Scientist: A loop phenylalanine stands out in the site on this target, a bacterial DUF1579 domain-containing protein.

The target is: MSDNAQGQTDSGMPECMNVEELEQHRWLARFVGDWSFTARMQNPDGSEHVTQGSESVSMLGDIWFVADGQGEMPDGGSAKMRMTVGYDPARGKFVGSWIGTMMLLHWVYEGQLSEDGNSLHLVAEGPDFSGGNSTRMYRDTIEYVSDDFRRLRSAMQAEDGSWQEFNVAEYHRVK

The starting minibinder is: EEDEEDEEEIEELVERVEEALAIVQGVPLEDLRNDPEFQSELRHKVKTALDNGLSPFLIIFFVLYHAMAFFRRRRR

Structure prediction before any mutation:
């Protein structure tokens, strides 16, 4: 007779309550630490708009990536933001959220690693600002470059299905 | 002739940015429309983006980004 454990530990806890750190959680943990960033997007006059900021990344319970950021607003003020990312093995997907002090929207992510394993594509449904009451897909891509350098690329999905980037932030680890 | 066509395009894009700002920050549209300084700045940014050949989609996105800071600053 094969071992038919009832899915409980020797302590009597259900197996579903025994949290296991998976490779996906370890991938997220690579970013733990303090970072400075420069974000670039185009101004209306065609010139480059550059903002500076910082971000502190930690893992909650070794399984939840939490990034607390602060960045400049165009008016010289500041904004704070929080990104959370985890992995749901039952769904086979990364999951998470993004919130910031500049807007009331709660962005909800689902994501997958790229084929080469160096990028995490986080998609979220959001308002279609070009018209109506419809929604549109947006994508934030966390791009691992090295232990001390990463990018966050933000894009909107066009009607033809292509991704059109509108912001790129470069993060450097603070020593 | 061309001025009239430009003015209509500017008005359309201004309206879309106002609608977007209402969605993302919860500001009532009539508050935006009744704020002459905001309207002047918004129209200027839209016109500047059109003059620089930005597509309507990118205009809405980039002008919205700047507009969020402008109105929030005024609330304080």
């Amino acid at each position: 007779m094969s071992d038919n454990a009832q899915g409980q530990t020797d302590s009597g806890m259900p197996e579903c309550m025994n949290v296991e750190e998976l490779e996906q959680h370890r991938w997220l943990a690579r970013f733990v630490g303090d970072w400075s960033f420069t974000a670039r997007m185009q101004n209306p006059d065609g010139s480059e708009h550059v903002t500076q900021g910082s971000e502190s990344v930690s893992m909650l319970g070794d399984i939840w990536f939490v990034a607390d950021g602060q960045g400049e607003m165009p008016d010289g003020g500041s904004a704070k933001m929080r990104m959370t990312v985890g992995y749901d093995p039952a769904r086979g997907k990364f999951v998470g959220s993004w919130i910031g002090t500049m807007m009331l929207l709660h962005w909800v992510y689902e994501g997958q690693l790229s084929e080469d394993g160096n990028s995490l594509h986080l998609v979220a449904e959001g308002p279609d600002f070009s018209g109506g009451n419809s929604t549109r897909m947006y994508r934030d891509t966390i791009e691992y470059v090295s232990d001390d350098f990463r990018r966050l690329r933000s894009a909107m999905q066009a009607e033809d299905g292509s991704w059109q980037e509108f912001n790129v932030a470069e993060y450097h680890r603070v020593k | 002739e061309e001025d009239e066509e430009d003015e209509e395009e500017i008005e359309e894009l201004v309206e879309r940015v106002e609608e977007a700002l209402a969605i993302v920050q919860g500001v009532p549209l009539e508050d935006l429309r009744n704020d002459p300084e905001f309207q002047s700045e918004l129209r200027h940014k839209v016109k500047t983006a059109l003059d620089n050949g930005l597509s309507p989609f990118l205009i809405i996105f980039f002008v919205l980004y700047h507009a969020m800071a402008f109105f929030r600053r005024r609330r304080r």

Colleague: That is target Phe129, met by binder Ala20, Val24, Ile60, Phe61 and Leu64. All structures and binding effects here are computed rather than measured.

Scientist: Each candidate edits the incumbent, the best binder so far. How do Gln25 to Leu, Phe57 to Val and Leu64 to Ser alter the interaction?

Colleague: It is predicted to diminish, with no reliable pose. Leucine lacks Gln25's means of hydrogen bonding to the target's Met102 backbone, and the smaller replacements may cover target Met156 and Phe129 poorly.

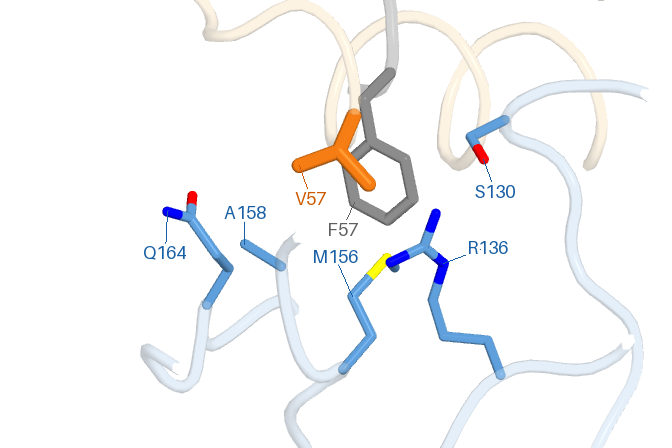
Phe57 to Val near target Met156, with the old side chain gray, the new orange and target residues blue. In every panel, a dashed line is a polar contact in that particular model; some don't hold up in repeat predictions, and the text doesn't count them.

Scientist: Do Asp51 to Lys and Leu58 to Met reduce binding?

Colleague: Yes, in the prediction, and the pose becomes uncertain. Neither original residue steadily touches the target, so contacts don't explain it.

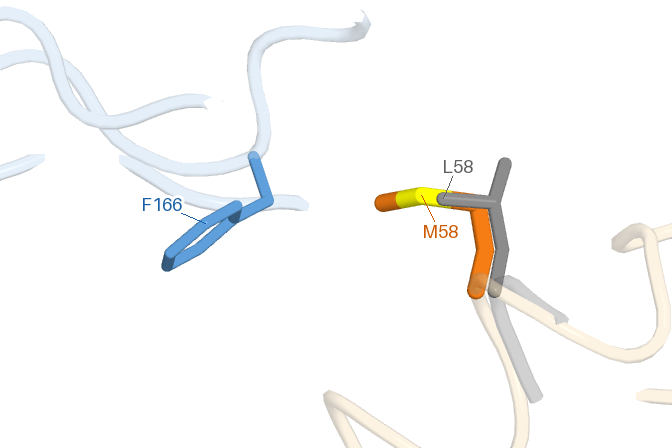
Leu58 to Met near target Phe166.

Scientist: Briefly, what is expected from Gln25 to Met, Ser40 to Ala and Phe57 to Asp?

Colleague: Diminished predicted binding, with no dependable pose. Ser40 has no steady contact, but the glutamine bonding to target Met102 and the ring against Met156 both go.

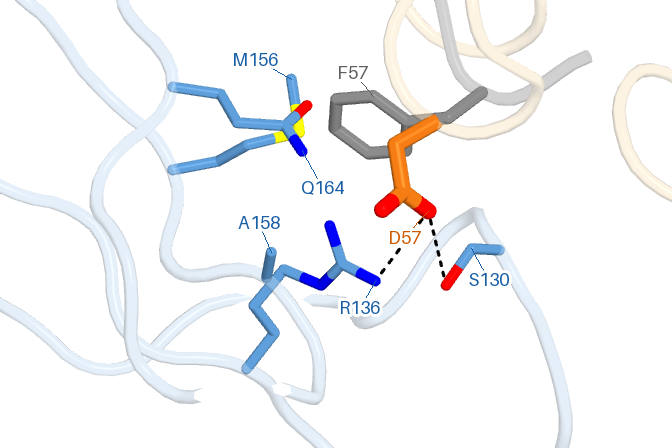
Phe57 to Asp near target Arg136 and Met156.

Scientist: Will Phe61 to Ile, Phe62 to Ile and His66 to Phe engage the target more strongly?

Colleague: Yes, far more strongly in the model, making this the incumbent. On helix 4, Ile61 keeps only target Phe166, while Ile62 trades it for Pro44. Phe66 gives up a hydrogen bond to target Asn43 and adds His49 to its Pro44 and Pro74 contacts. Binder Met68 now reaches Met102 and Met103. The helix may seat better, though no single edit can be credited.

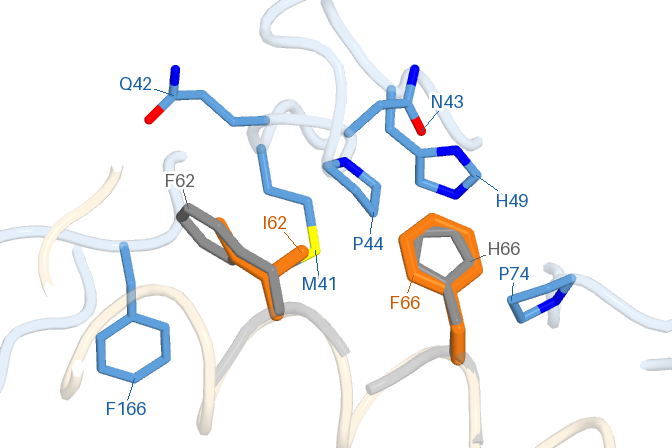
His66 to Phe and Phe62 to Ile near target Pro44, His49 and Pro74.

Scientist: What do Ile61 to Arg and Arg76 to Gln do to the interaction?

Colleague: They greatly diminish it in the prediction, leaving no clear pose. Arg76 has no steady contact, so the likelier cause is a charge replacing Ile61 against target Phe166.

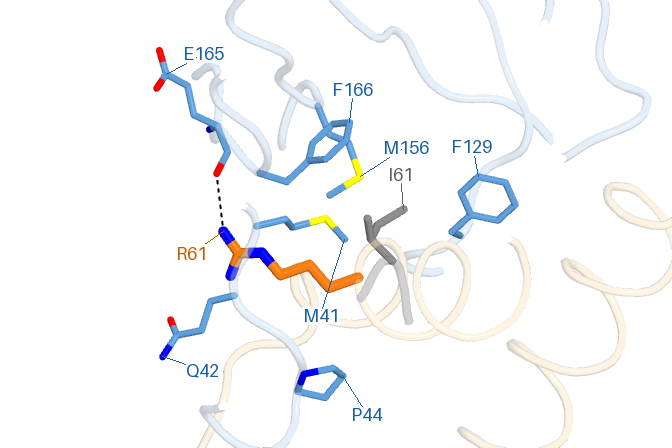
Ile61 to Arg near target Phe129 and Phe166.

Scientist: Do Gly26 to Met and Asn52 to Lys weaken binding?

Colleague: Yes, predicted binding falls sharply. Met26 rests on target Leu104, which glycine only grazes, and Lys52 still touches Asp45. But binder Met68 loses Met103, and Arg72 loses a hydrogen bond to the target's Ser78 backbone, suggesting a shifted fit.

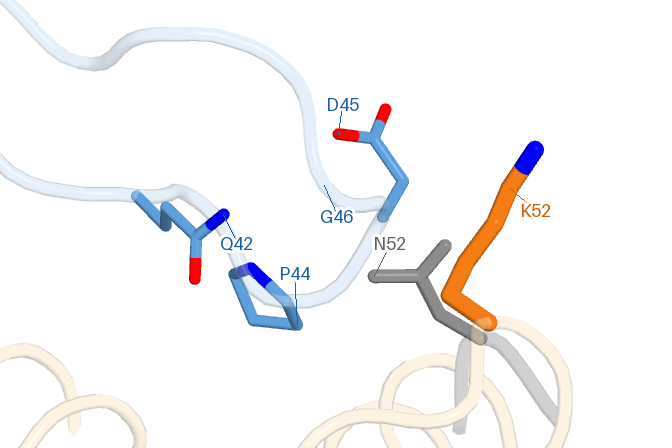
Asn52 to Lys near target Asp45.

Scientist: In short, the effect of Gln25 to Glu and Asn52 to Arg?

Colleague: Binding is expected to drop greatly, and no pose is trustworthy. Arginine might seem to suit target Asp45, but glutamate cannot donate glutamine's hydrogen bond to the Met102 backbone.

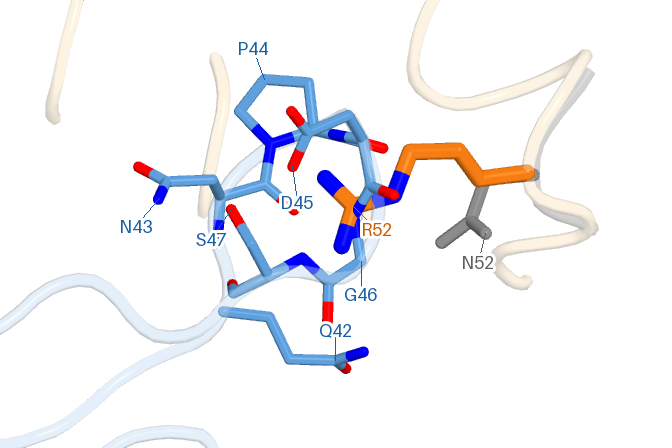
Asn52 to Arg, laid onto the earlier design's pose, near target Asp45.

Scientist: Will Ala20 to Leu and Tyr65 to Trp tighten the hold?

Colleague: No, the modelled hold is far weaker. Trp65 gains target Met73 but loses tyrosine's packing and hydrogen bond with His49. Leu20 stays on Phe129 while binder Val24 leaves it, possibly crowded out.

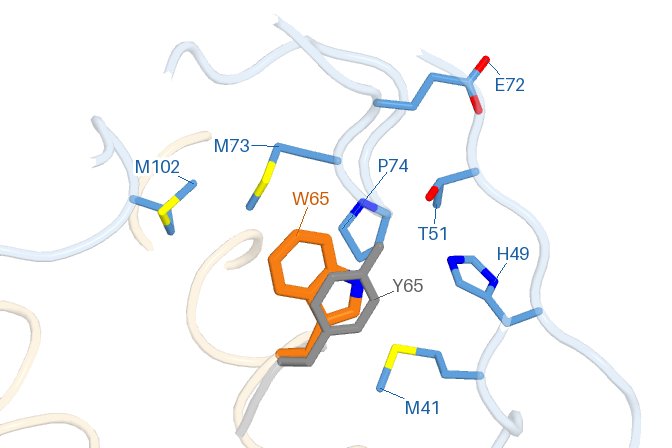
Tyr65 to Trp near target Met41, His49 and Met73.

Scientist: How do Gln25 to Met and Leu58 to Tyr alter the interaction?

Colleague: It is predicted to diminish greatly. Unlike the glancing leucine, Tyr58 packs against target Phe166 and hydrogen bonds to the Glu165 backbone. Those gains may not offset Met25 losing the bond to Met102 and binder Met68 leaving Met103.

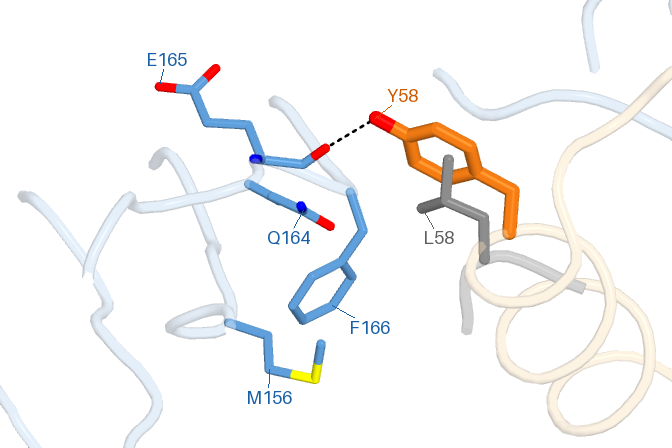
Leu58 to Tyr near target Glu165 and Phe166.

Scientist: Do Lys45 to His, Ile61 to Gln and Ile62 to Phe reduce binding?

Colleague: Yes, severely in the model, with no settled pose. Lys45 and Ile62 both lie against target Pro44, where rings may fit poorly, and polar glutamine may suit Phe166 less than isoleucine does.

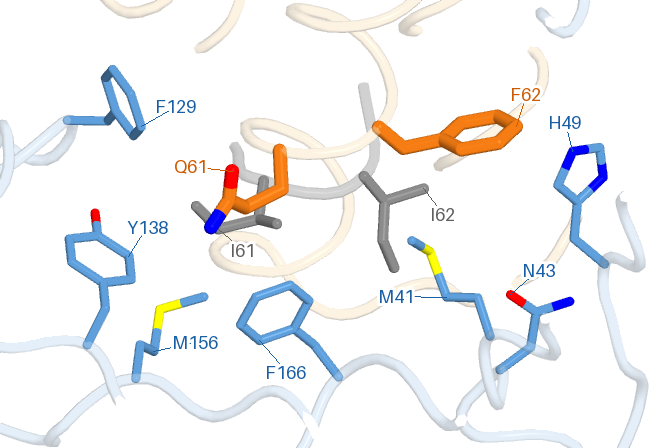
Ile62 to Phe and Ile61 to Gln near target Met41 and Phe166.

Scientist: The short answer on Ile23 to Val and Ala69 to Met?

Colleague: They are expected to diminish binding. The shorter Val23 loses target Pro127. Met69 reaches target Met73, but binder Tyr65 and Phe66 come off Pro74, as though the longer side chain props them away.

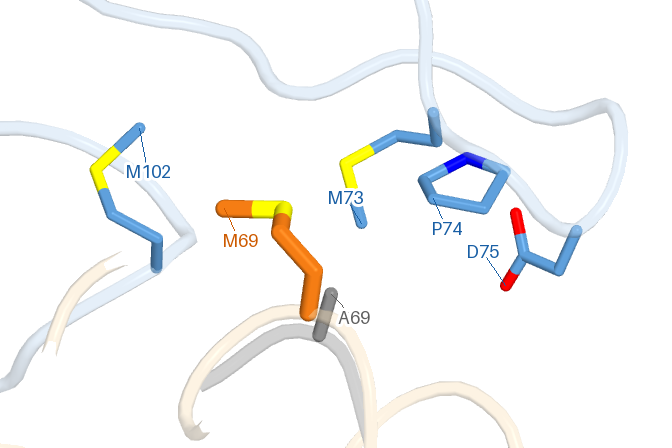
Ala69 to Met near target Met73 and Pro74.

Scientist: Will Arg16 to Asn and Phe57 to Trp engage the target more strongly?

Colleague: Yes, the prediction is stronger, and this becomes the incumbent. Asn16 keeps target Ser130. Trp57 retains Met156 and exchanges Ser130 and Arg136 for Gln164 and Phe166. Its broader ring may cover those strand residues better, though either edit could be responsible.

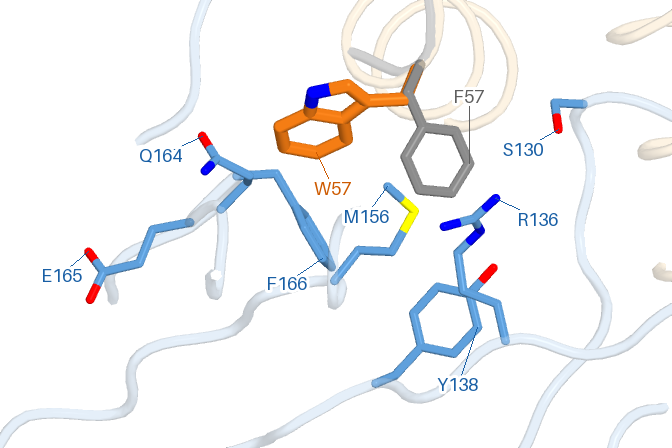
Phe57 to Trp near target Met156, Gln164 and Phe166.

Scientist: How does the interaction change with Val24 to Leu and Ala49 to Ser?

Colleague: It diminishes in the model. Leu24 keeps valine's contacts, including the backbone hydrogen bond with target Leu104, and adds Met103. Ser49 still touches target Pro44. The contacts offer no clear explanation.

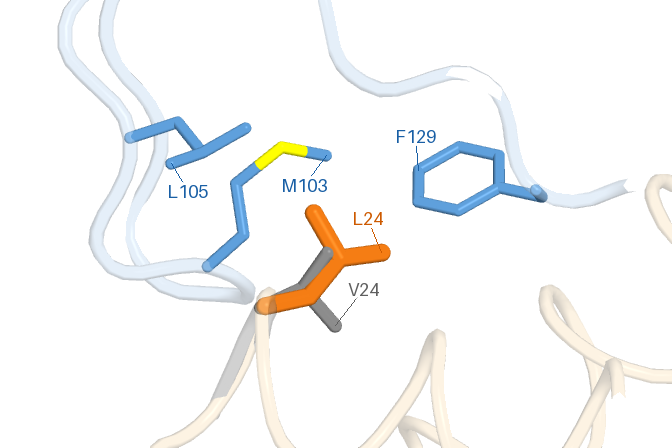
Val24 to Leu near target Met103, Leu105 and Phe129.

Scientist: Do Thr48 to Glu and Trp57 to Asp reduce binding?

Colleague: No, predicted binding holds about level, so the incumbent stays. Asp57 gives up target Gln164 and Phe166 but forms a salt bridge with Arg136. Glu48 keeps threonine's contacts while bringing a like charge near target Asp45. Gains and losses may cancel.

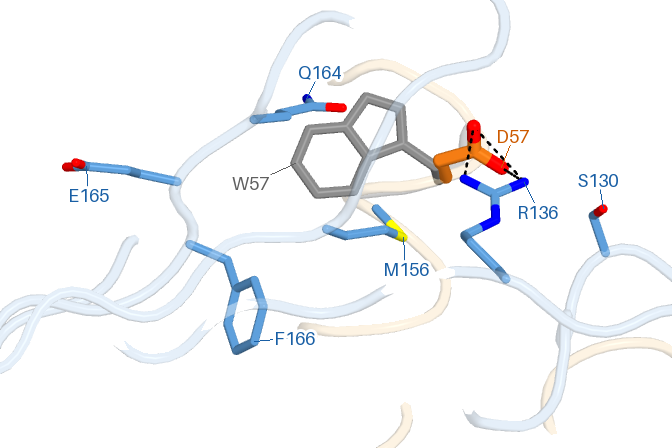
Trp57 to Asp near target Arg136 and Met156.

Scientist: What is expected from Thr48 to Glu and Trp57 to Asp together with Leu54 to Asn?

Colleague: Essentially no predicted effect, and the incumbent remains. The salt bridge and like-charge pairing recur. In a binder loop, Asn54 hydrogen bonds to target Gln42, which leucine only brushes, but binder Arg72 loses its bond to Ser78.

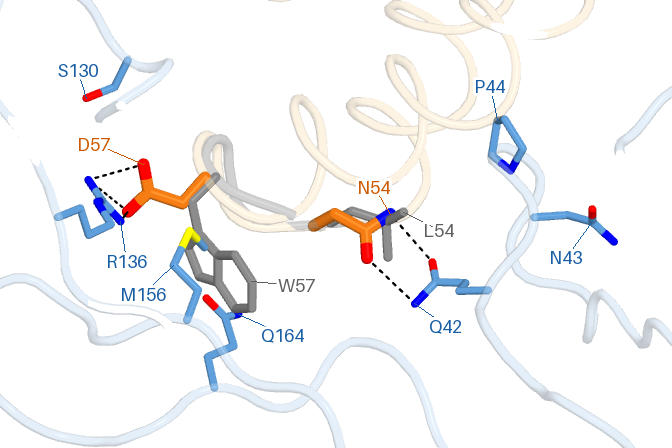
Trp57 to Asp and Leu54 to Asn near target Arg136 and Gln42.

Scientist: Will Val24 to Leu, Gln25 to Met and Lys45 to Leu strengthen engagement?

Colleague: No, it is predicted to be far weaker, with no reliable pose. These edits may disturb both helix 1's hydrogen bonds to target Met102 and Leu104 and helix 3's packing on Pro44.

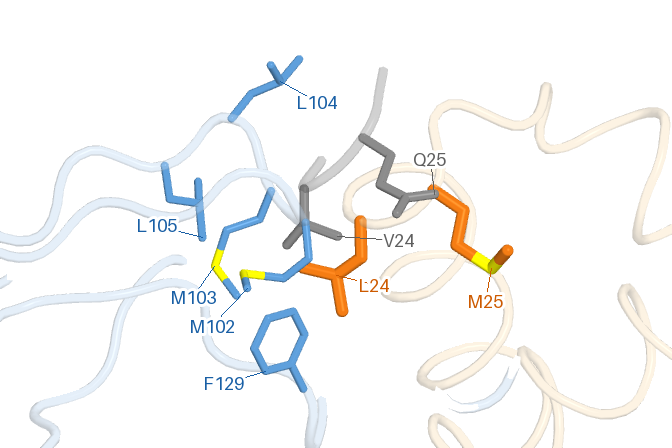
Val24 to Leu and Gln25 to Met near target Met102 and Leu104.

Scientist: How do Leu54 to Met, Ile62 to Met and Ala69 to Met alter the interaction?

Colleague: It is predicted to diminish. Met54 gains target Gln42 as Met62 loses it. With Met69 on target Met73, binder Tyr65 and Phe66 again leave Pro74, and Tyr65 loses its bond to His49, suggesting crowding.

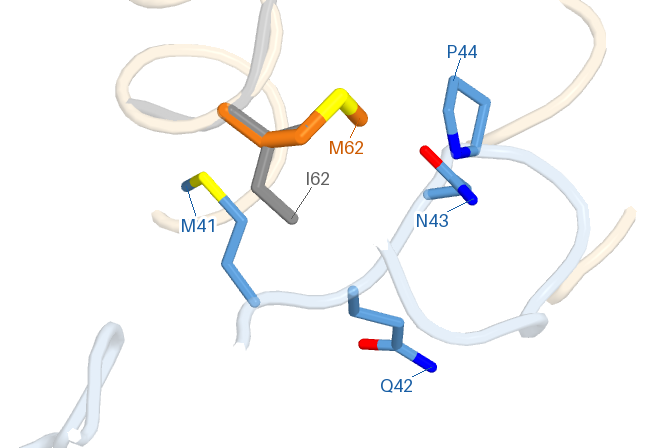
Ile62 to Met near target Gln42 and Pro44.

Scientist: Which design is best overall?

Colleague: The incumbent carrying Asn16, Trp57, Ile61, Ile62 and Phe66. It has a confidently modelled interface and far better predicted binding than the start.

Its sequence is: EEDEEDEEEIEELVENVEEALAIVQGVPLEDLRNDPEFQSELRHKVKTALDNGLSPWLIIIIVLYFAMAFFRRRRR

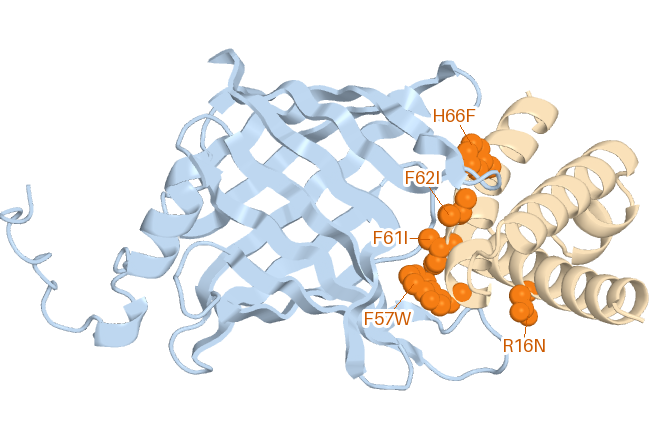
The final complex, with the target pale blue, the binder pale orange and side chains that differ from the start as orange spheres.

Scientist: What does this target want from a binder?

Colleague: The predictions favor a largely nonpolar helix 4, with Ile61 on target Phe166, Ile62 and Phe66 on Pro44, and Ile60 and Leu64 on Phe129. They favor Tyr65 bonding to target His49, a small Ala69 beside Pro74, and Val24 and Gln25 bonding to the target's backbone at Leu104 and Met102. Binder position 57 suits tryptophan, though aspartate paired with target Arg136 can be tolerated.

They disfavor replacing Gln25, polar side chains at 61, long positive ones at 52, and extra bulk at 20, 24, 65 or 69. Because the edits come in groups, each preference is an inference.